The surface this antibody Fv covers is mostly helical: a long, glutamate-rich face, the short loop that follows it, and part of a second helical stretch. It belongs to a WXG100 family type VII secretion target from Actinomycetes.

The target sequence is: MNATQGMNVEEVRRMANQLRDAAEEITRIEQELTSGLEEVDWTGPDADRFRGEWSGEMVPALQQVRKAVEELGQTADSNAAEQEATSS

The starting heavy and light variable domains are: VH: QVQLVESGGGLVKPGGSLRLSCAASGFIRSLPYLNWVRQAPGKGLEWVGRILSKTNGYTTDHAAPVKGRFAISRDDSENTLYLQMNSLKTEDTAVYYCTTILRVYDDNNERQYVVWGQGTMVTVSS VL: DIQMTQSPSSLSASVGDRVTITCRAGQSVRNLFNWYQQKPGKAPKLLIYAADKLQSGVPSRFSGSGSGTDFTLTISSLQREDFATYYCQQRRKGLSFGGGTKVEIK

Backbone model:
């Protein structure tokens, strides 16, 4: 297929950068909330349950989204690089 | 694999000032706090202070011996942590480290890594 | 600031010995507690995090136990490369370090 018909390489590269930035932002949010939960002076059964739900359920979900976003960024970069090589 | 590198150490007279830098090879704005730790020759590890993220207003905390004399700042766009040291005393002579904690997740298992720089020597002497 | 009382300050031991180092926090730090090994001229190396979790690449002869205020580092069979200074650290409120335990060859 012709590169000019299937892809704007510069727009795809810009999207790949945005996906990497989004993955980094997910990391930042997760680590800030995890650290805030560690530092807060909150004890008892409700605090224990919340910490367990955060670490056992919410963090894994955030990490799955982060991984998917990173993989999309890598795929976009690879496709743009392949298209650029075949266009020249 | 974050790496931290301290710089700016040297010889300074009592009463003088010095600014240390800690350059990171990775993105530091995802790090909720960054620390300075020092170790005087032949002595144990001593916490100097920390700075929180932008979301937490870059709030700083300092150990009592340095409060009012040292200031911590971070430039997230340059991935750099700073320690401004003023009114230096001979008891501030030490190797200064920057350090942070990284959390890594592998199949729902959290692993923690503590990253330390190599340190930079500050000598305060007449 | 949370005081960390580490003992002993030094000990002498032979290869093969079981070594135990203790640390007491002035208030509960839950499991926000680490053990480090430091050799002369080097930055500290993390051994144990979250009180009892072995860091990747650290030999299984090292173990940690405890929670709250009382913590223990154990080396089940001391090796030549284990002669170093060990530090406990809390990270619940700021960072505080124990005074260190120097483990020397007998």
């Amino acid at each position: 297929m012709n590169a000019t018909q299937g892809m704007n390489v510069e727009e795809v590269r810009r999207m790949a950068n945005q996906l990497r930035d989004a993955a980094e932002e997910i990391t930042r949010i997760e680590q800030e909330l995890t650290s805030g939960l560690e530092e807060v002076d909150w004890t008892g059964p409700d605090a224990d349950r919340f910490r367990g739900e955060w670490s056992g359920e919410m963090v894994p979900a955030l990490q799955q989204v982060r991984k998917a976003v990173e993989e999309l960024g890598q795929t976009a970069d690879s496709n743009a690089a392949e298209q650029e090589a075949t266009s020249s | 694999q974050v790496q931290l590198v301290e710089s700016g150490g040297g010889l300074v007279k009592p009463g003088g000032s010095l600014r240390l830098s800690c350059a990171a090879s990775g993105f530091i704005r995802s790090l909720p706090y960054l620390n300075w730790v020092r170790q005087a020759p032949g002595k144990g590890l001593e916490w100097v202070g920390r700075i929180l993220s932008k979301t937490n207003g870059y709030t700083t905390d300092h150990a009592a011996p340095v409060k009012g004399r040292f200031a911590i700042s971070r430039d997230d766009s340059e991935n750099t942590l700073y320690l401004q040291m003023n009114s230096l005393k001979t008891e501030d002579t030490a190797v200064y480290y920057c350090t942070t904690i990284l959390r890594v997740y592998d199949d729902n298992n959290e692993r923690q890594y503590v990253v330390w720089g190599q340190g930079t020597m500050v000598t305060v002497s007449s | 600031d949370i005081q960390m009382t580490q003992s002993p300050s030094s000990l002498s031991a032979s290869v093969g010995d079981r070594v135990t180092i203790t640390c007491r926090a002035g208030q509960s730090v839950r499991n926000l507690f680490n053990w480090y090994q430091q050799k002369p001229g080097k930055a500290p190396k993390l051994l144990i995090y979250a009180a009892d979790k072995l860091q990747s690449g650290v030999p299984s002869r090292f173990s940690g136990s405890g929670s709250g205020t009382d913590f223990t580092l154990t080396i089940s069979s001391l090796q030549r490369e284990d002669f170093a200074t060990y530090y406990c650290q809390q990270r619940r409120k700021g960072l505080s370090f124990g005074g260190g335990t120097k483990v020397e060859i007998k």

Residues are numbered sequentially along each chain, not by an antibody scheme. Every structure and binding outcome here is a computer prediction, and none has been measured. Each step makes substitutions in the parent, the best design so far, and only an improvement is carried forward.

With leucine in place of heavy Arg103, lysine in place of light Arg30 and isoleucine in place of light Arg91, the binder is predicted to underperform the parent. Neither design settles into a reliable position on the target, so contacts cannot explain the loss.

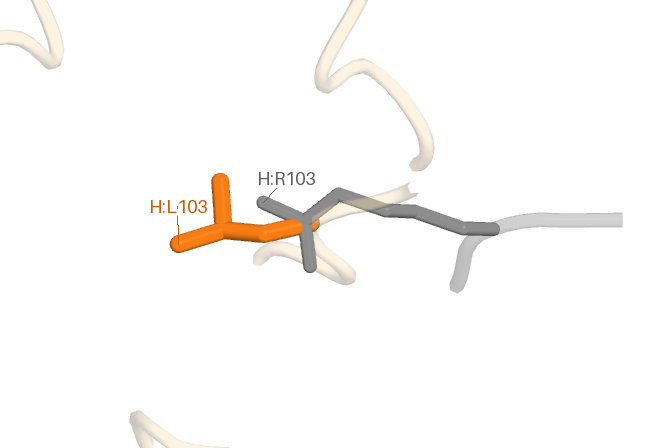
Leucine (orange) in place of heavy Arg103 (gray), with the old binder laid onto the new pose; target residues, blue in close-ups, are too distant to be drawn. The close-ups each come from a single predicted structure, whose polar contacts are dashed; only those that persist from model to model count as bonds in the text.

As a variant of the parent, the design with valine in place of heavy Tyr33 is a weaker predicted binder. CDR-H1 trades an aromatic ring for a short branched side chain. The ring may matter, but both poses are too uncertain to say how.

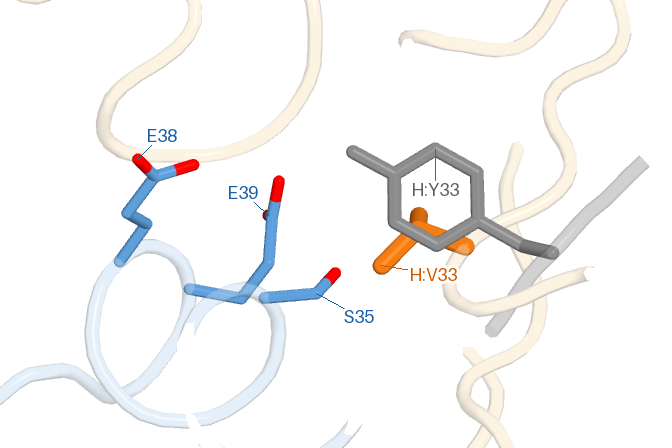
Valine in place of heavy Tyr33, with target Ser35, Glu38 and Glu39.

After histidine goes in place of heavy Phe27 and phenylalanine in place of light Arg91, the binder is expected to bind about as before. These substitutions, in CDR-H1 and CDR-L3, leave the pose unresolved and are not kept.

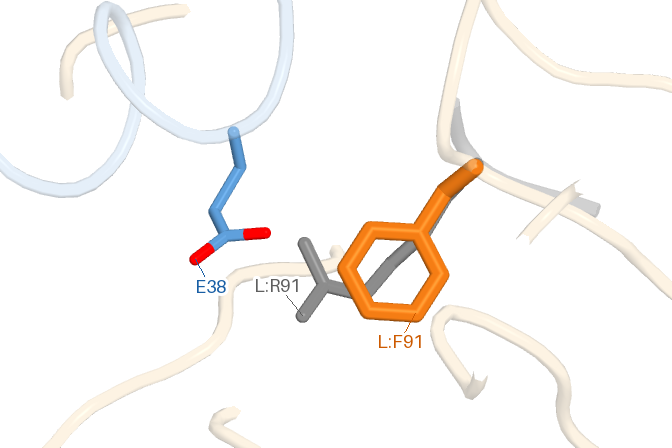
Phenylalanine in place of light Arg91, with target Glu38.

In simulations of the complex, the variant with leucine in place of heavy Arg29, serine in place of heavy Asn56 and tyrosine in place of heavy Arg103 is predicted to bind about as favorably as the parent. All three heavy CDRs change, yet no clear binding mode emerges, and the parent stays.

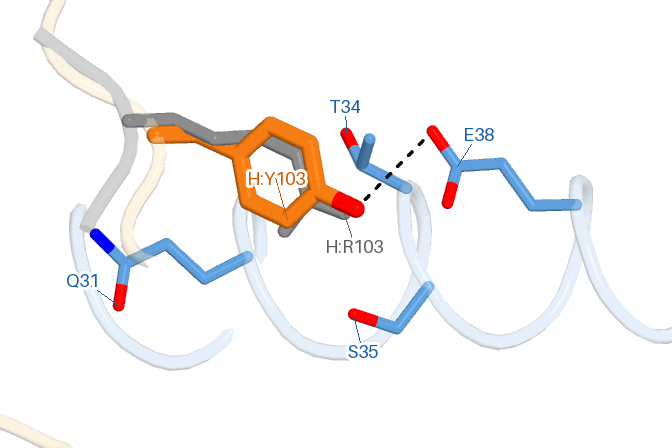
Tyrosine in place of heavy Arg103, with target Gln31, Thr34, Ser35 and Glu38.

The variant with glutamine in place of heavy Arg50 and threonine in place of heavy Ser53 is predicted to bind less strongly. Removing positive charge from CDR-H2 could be costly against an acidic target, but there is no dependable pose to check this against.

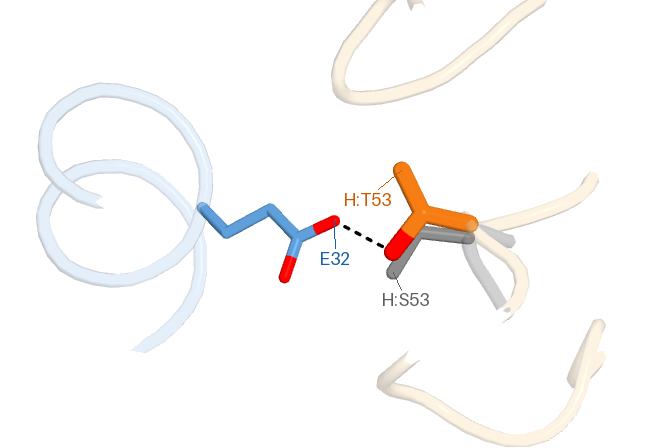
Threonine in place of heavy Ser53, with target Glu32.

With tyrosine in place of heavy Ser30, isoleucine in place of light Arg30 and arginine in place of light Leu32, the modelled binder underperforms the parent. The first CDR of each chain changes, the placement remains uncertain, and the cause is open.

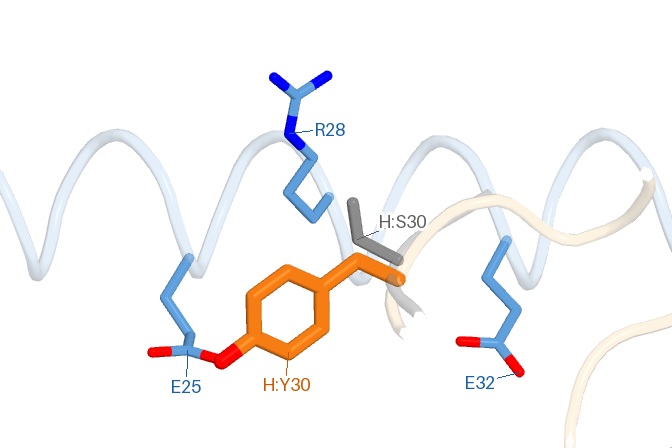
Tyrosine in place of heavy Ser30, the old binder laid onto the new pose, with target Glu25, Arg28 and Glu32.

The design with threonine in place of heavy Ser30 is a stronger predicted binder than the parent. A well-defined complex now appears, with this CDR-H1 threonine resting against target Thr27 and Arg28. Threonine keeps the hydroxyl and adds a methyl group, which plausibly fits against the helix while the branching steadies the loop. This becomes the parent.

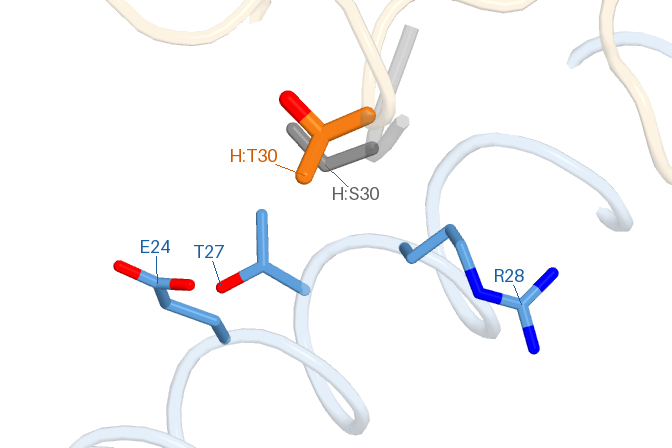
Threonine in place of heavy Ser30, with target Glu24, Thr27 and Arg28.

After tyrosine goes in place of heavy Arg103, the binder is expected to bind much as before. In CDR-H3, the arginine forms a salt bridge with target Glu38 and a hydrogen bond to target Ser35. Tyrosine instead lies along target Gln31, Thr34, Ser35 and Glu38, hydrogen bonding to that glutamate, and the backbone bond to target Gln31 survives. Broader packing seems to offset the lost charge pair, and the parent is retained.

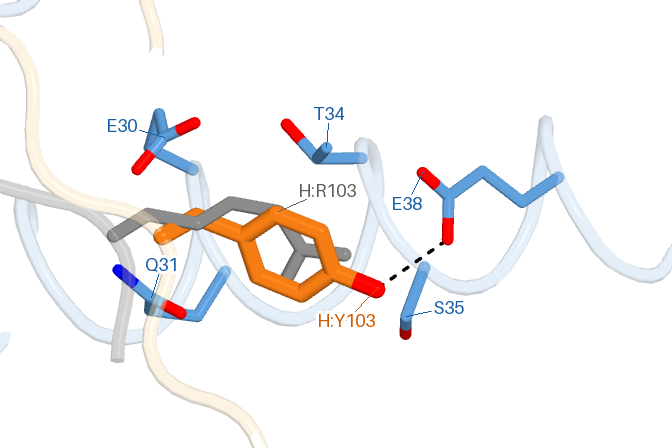
Tyrosine in place of heavy Arg103, with target Glu30, Gln31, Thr34, Ser35 and Glu38.

In simulations, the variant with proline in place of heavy Tyr33 is predicted to bind less favorably than the parent. The tyrosine only grazes target Ser35 and Glu39, yet the defined pose disappears. Since valine also fared worse here, the ring may be supporting the shape of the binding loops.

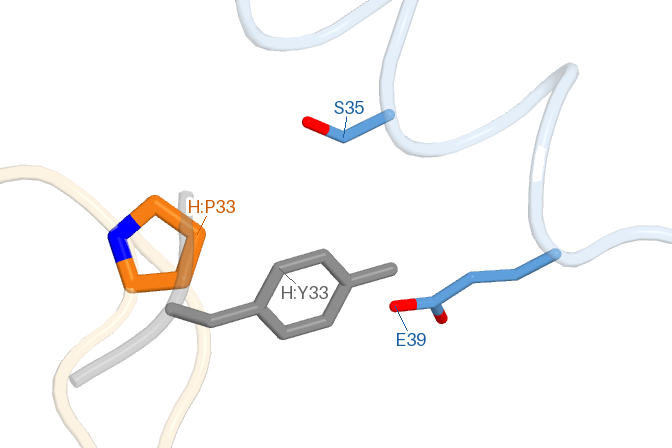
Proline in place of heavy Tyr33, with target Ser35 and Glu39.

The variant with tyrosine in place of heavy Thr30, glutamine in place of heavy Asn108 and tyrosine in place of light Arg91 is predicted to bind less strongly. It no longer docks convincingly. The asparagine only brushes the target's second helical stretch, so the likelier losses are the threonine's packing and the arginine's salt bridge to target Glu38, though their effects cannot be separated.

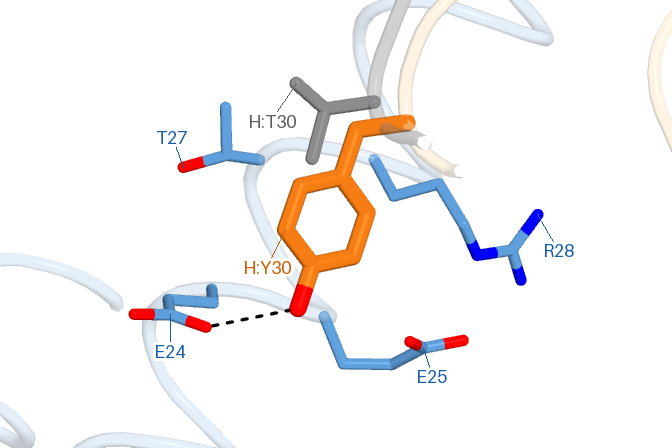
Tyrosine in place of heavy Thr30, with target Glu24, Glu25, Thr27 and Arg28.

With arginine in place of heavy Asn56, the binder is predicted to outperform the parent. The CDR-H2 asparagine offers a hydrogen bond to target Glu32, whereas arginine forms salt bridges with target Glu32 and Glu39. Its length and positive charge appear well suited to glutamates two turns apart on the same helical face. The substitution is carried forward.

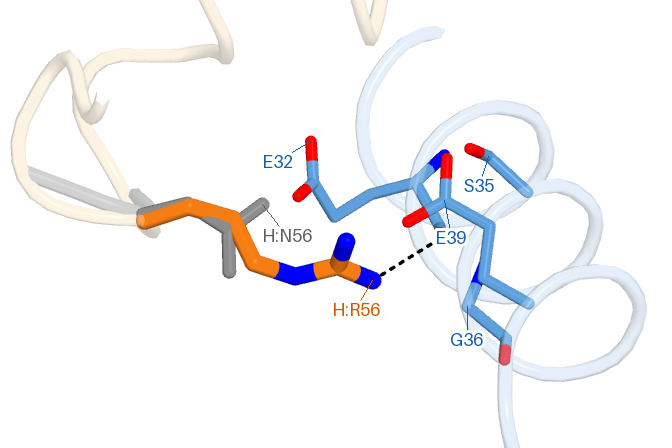
Arginine in place of heavy Asn56, with target Glu32, Ser35, Gly36 and Glu39.

As a variant of this parent, the design with alanine in place of heavy Phe27 and lysine in place of heavy Pro32 is a far weaker predicted binder. The phenylalanine lies against target Glu24 and the proline against target Gln31 and Ser35; without them the pose becomes uncertain. Lysine may be too long for the proline's site, or CDR-H1 may lose its shape, but neither substitution is tested alone.

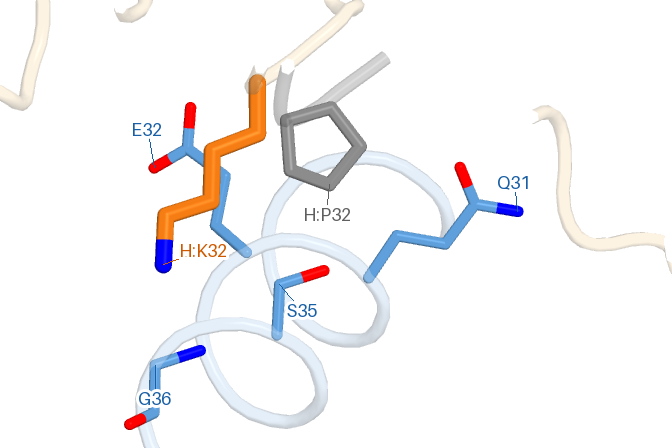
Lysine in place of heavy Pro32, with target Gln31, Glu32, Ser35 and Gly36.

After proline goes in place of heavy Phe27, isoleucine in place of heavy Leu102 and tyrosine in place of heavy Arg103, the binder is expected to bind far more tightly. Proline keeps the contact with target Glu24, and isoleucine just reaches target Gln31, where leucine had no lasting contact. Tyrosine again exchanges the salt bridge for packing along the helix and a hydrogen bond to target Glu38.

The surroundings adjust too. Heavy Arg29 gains a hydrogen bond to the backbone of target Asp21, and heavy Tyr33 gains one to target Glu39, while heavy Arg50 loses its salt bridge to that glutamate. Tyrosine alone was neutral in an earlier parent, so the gain may come from its companions or from the combination. All three are kept.

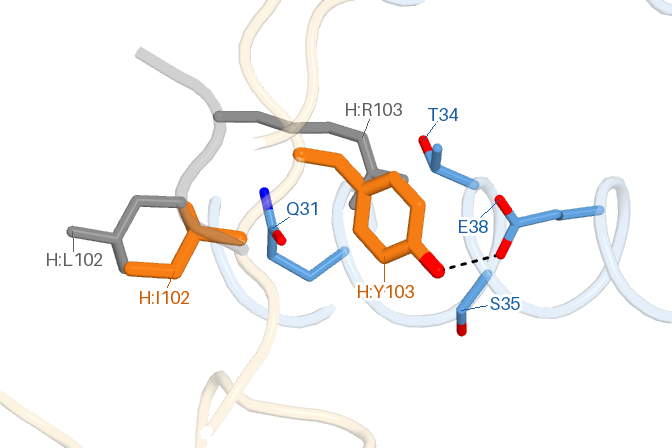
Tyrosine in place of heavy Arg103 and isoleucine in place of heavy Leu102, with target Gln31, Thr34, Ser35 and Glu38.

In simulations, the variant with lysine in place of light Leu32 is predicted to bind about as favorably as the parent. Either CDR-L1 side chain leans on target Glu38, and lysine forms no salt bridge with it. Simply putting a positive charge near a glutamate is apparently not enough, and leucine stays.

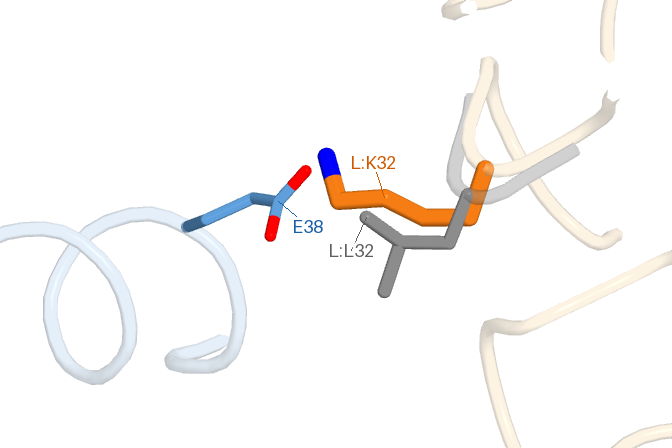
Lysine in place of light Leu32, with target Glu38.

The variant with serine in place of both heavy Thr30 and heavy Arg56 is predicted to bind far less strongly. Heavy Ser30 still touches target Arg28 but loses target Thr27. Heavy Ser56 hardly reaches target Glu32, giving up the arginine's salt bridges and hydrogen bonds. Heavy Arg50 regains target Glu39, apparently without making up the difference. The result agrees with the earlier single substitutions at these positions.

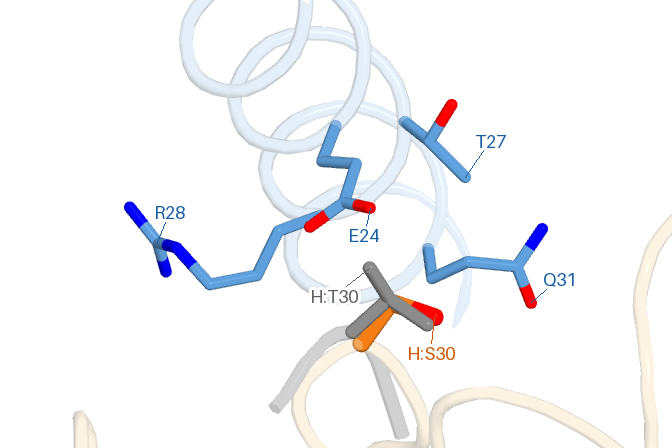
Serine in place of heavy Thr30, with target Glu24, Thr27, Arg28 and Gln31.

With phenylalanine in place of heavy Pro27, tyrosine in place of heavy Thr30 and asparagine in place of heavy Arg56, the modelled binder falls far short of the parent. Tyrosine hydrogen bonds to target Glu24 but leaves target Thr27, and asparagine manages only a hydrogen bond to target Glu32. Heavy Arg29 also loses contacts with target Asp21, Glu24 and Glu25. Lost charge pairing and a crowded CDR-H1 could both contribute.

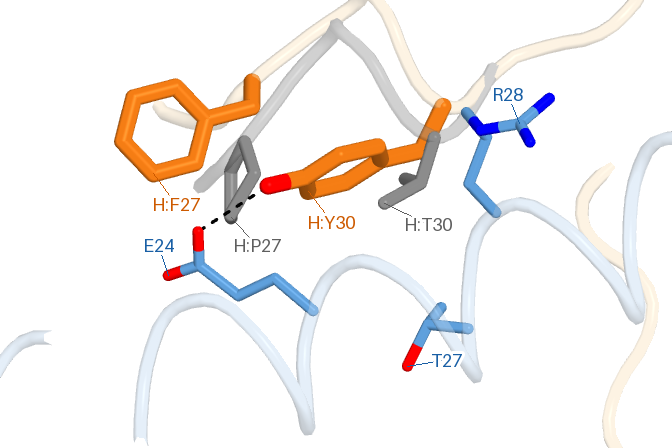
Tyrosine in place of heavy Thr30 and phenylalanine in place of heavy Pro27, with target Glu24, Thr27 and Arg28.

The design with methionine in place of heavy Ile28 and phenylalanine in place of heavy Tyr33 is a stronger predicted binder than the parent. The contacts do not readily explain this. Neither residue at heavy position 28 engages the target steadily, and phenylalanine loses the hydrogen bond to target Glu39, merely skimming target Ser35. New packing of heavy Pro32 against target Glu32, and of heavy Asn108 against target Gly56, suggests a small reseating. Both substitutions are carried forward.

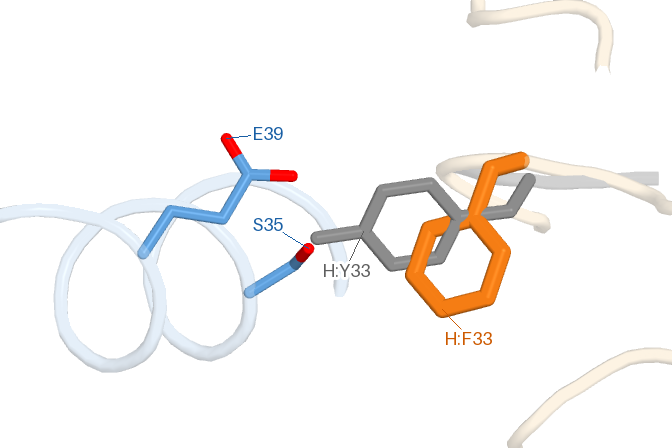
Phenylalanine in place of heavy Tyr33, with target Ser35 and Glu39.

After glutamine goes in place of light Leu32, the binder is expected to bind about as before. Glutamine keeps the packing against target Glu38 and adds a hydrogen bond to its backbone, but light Arg30 loses one to the backbone of target Glu39. The changes may cancel, and the parent stands.

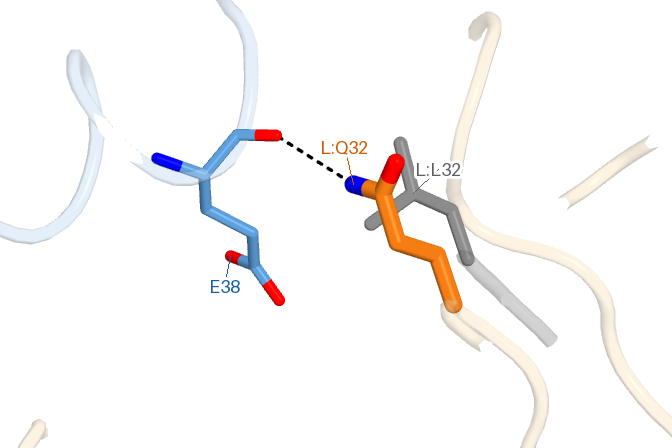
Glutamine in place of light Leu32, with target Glu38.

The best design overall carries heavy Pro27, Met28, Thr30, Phe33, Arg56, Ile102 and Tyr103, with the light chain unchanged. It has a well-defined modelled interface and is predicted to bind far better than the start.

Its sequence is: VH: QVQLVESGGGLVKPGGSLRLSCAASGPMRTLPFLNWVRQAPGKGLEWVGRILSKTRGYTTDHAAPVKGRFAISRDDSENTLYLQMNSLKTEDTAVYYCTTIIYVYDDNNERQYVVWGQGTMVTVSS VL: DIQMTQSPSSLSASVGDRVTITCRAGQSVRNLFNWYQQKPGKAPKLLIYAADKLQSGVPSRFSGSGSGTDFTLTISSLQREDFATYYCQQRRKGLSFGGGTKVEIK

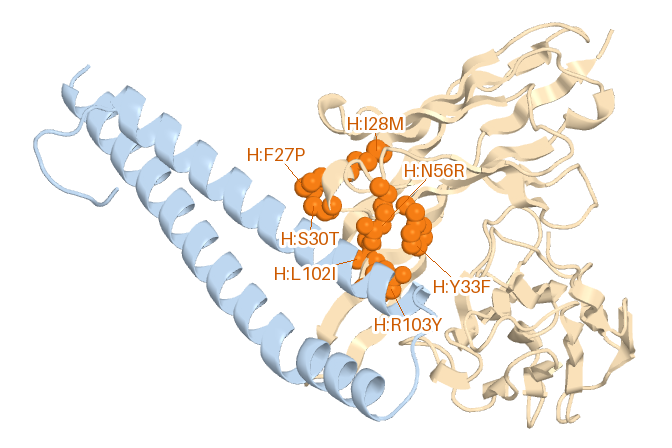
The whole final complex, with the target pale blue, the binder pale orange and side chains that differ from the start as orange spheres.

The predictions favor a binder that fits closely along the target's helix and reaches its carboxylates with arginines. The clearest evidence, from single substitutions, is for a small branched threonine at heavy position 30, against target Thr27 and Arg28, and an arginine at heavy position 56, paired with target Glu32. In the final model, heavy Arg29 holds target Asp21, Glu24 and Glu25 at one end of the site. At the other, light Arg91 pairs with target Glu38, and light Arg30 and Arg92 with target Asp41, though none of these arginines is tested alone.

Rings supply much of the packing: heavy Pro27, Pro32 and Tyr103 lie along the main helix, and heavy Tyr105 spans both helical stretches. The predictions also favor an aromatic residue at heavy position 33, where the hydroxyl seems dispensable, while light position 32 accepts leucine, lysine or glutamine about equally. They argue against valine or proline at heavy position 33 and short neutral side chains at heavy position 56. More tentatively, because these appear only alongside other substitutions, they disfavor tyrosine at heavy position 30 and the pairing of alanine at heavy position 27 with lysine at heavy position 32.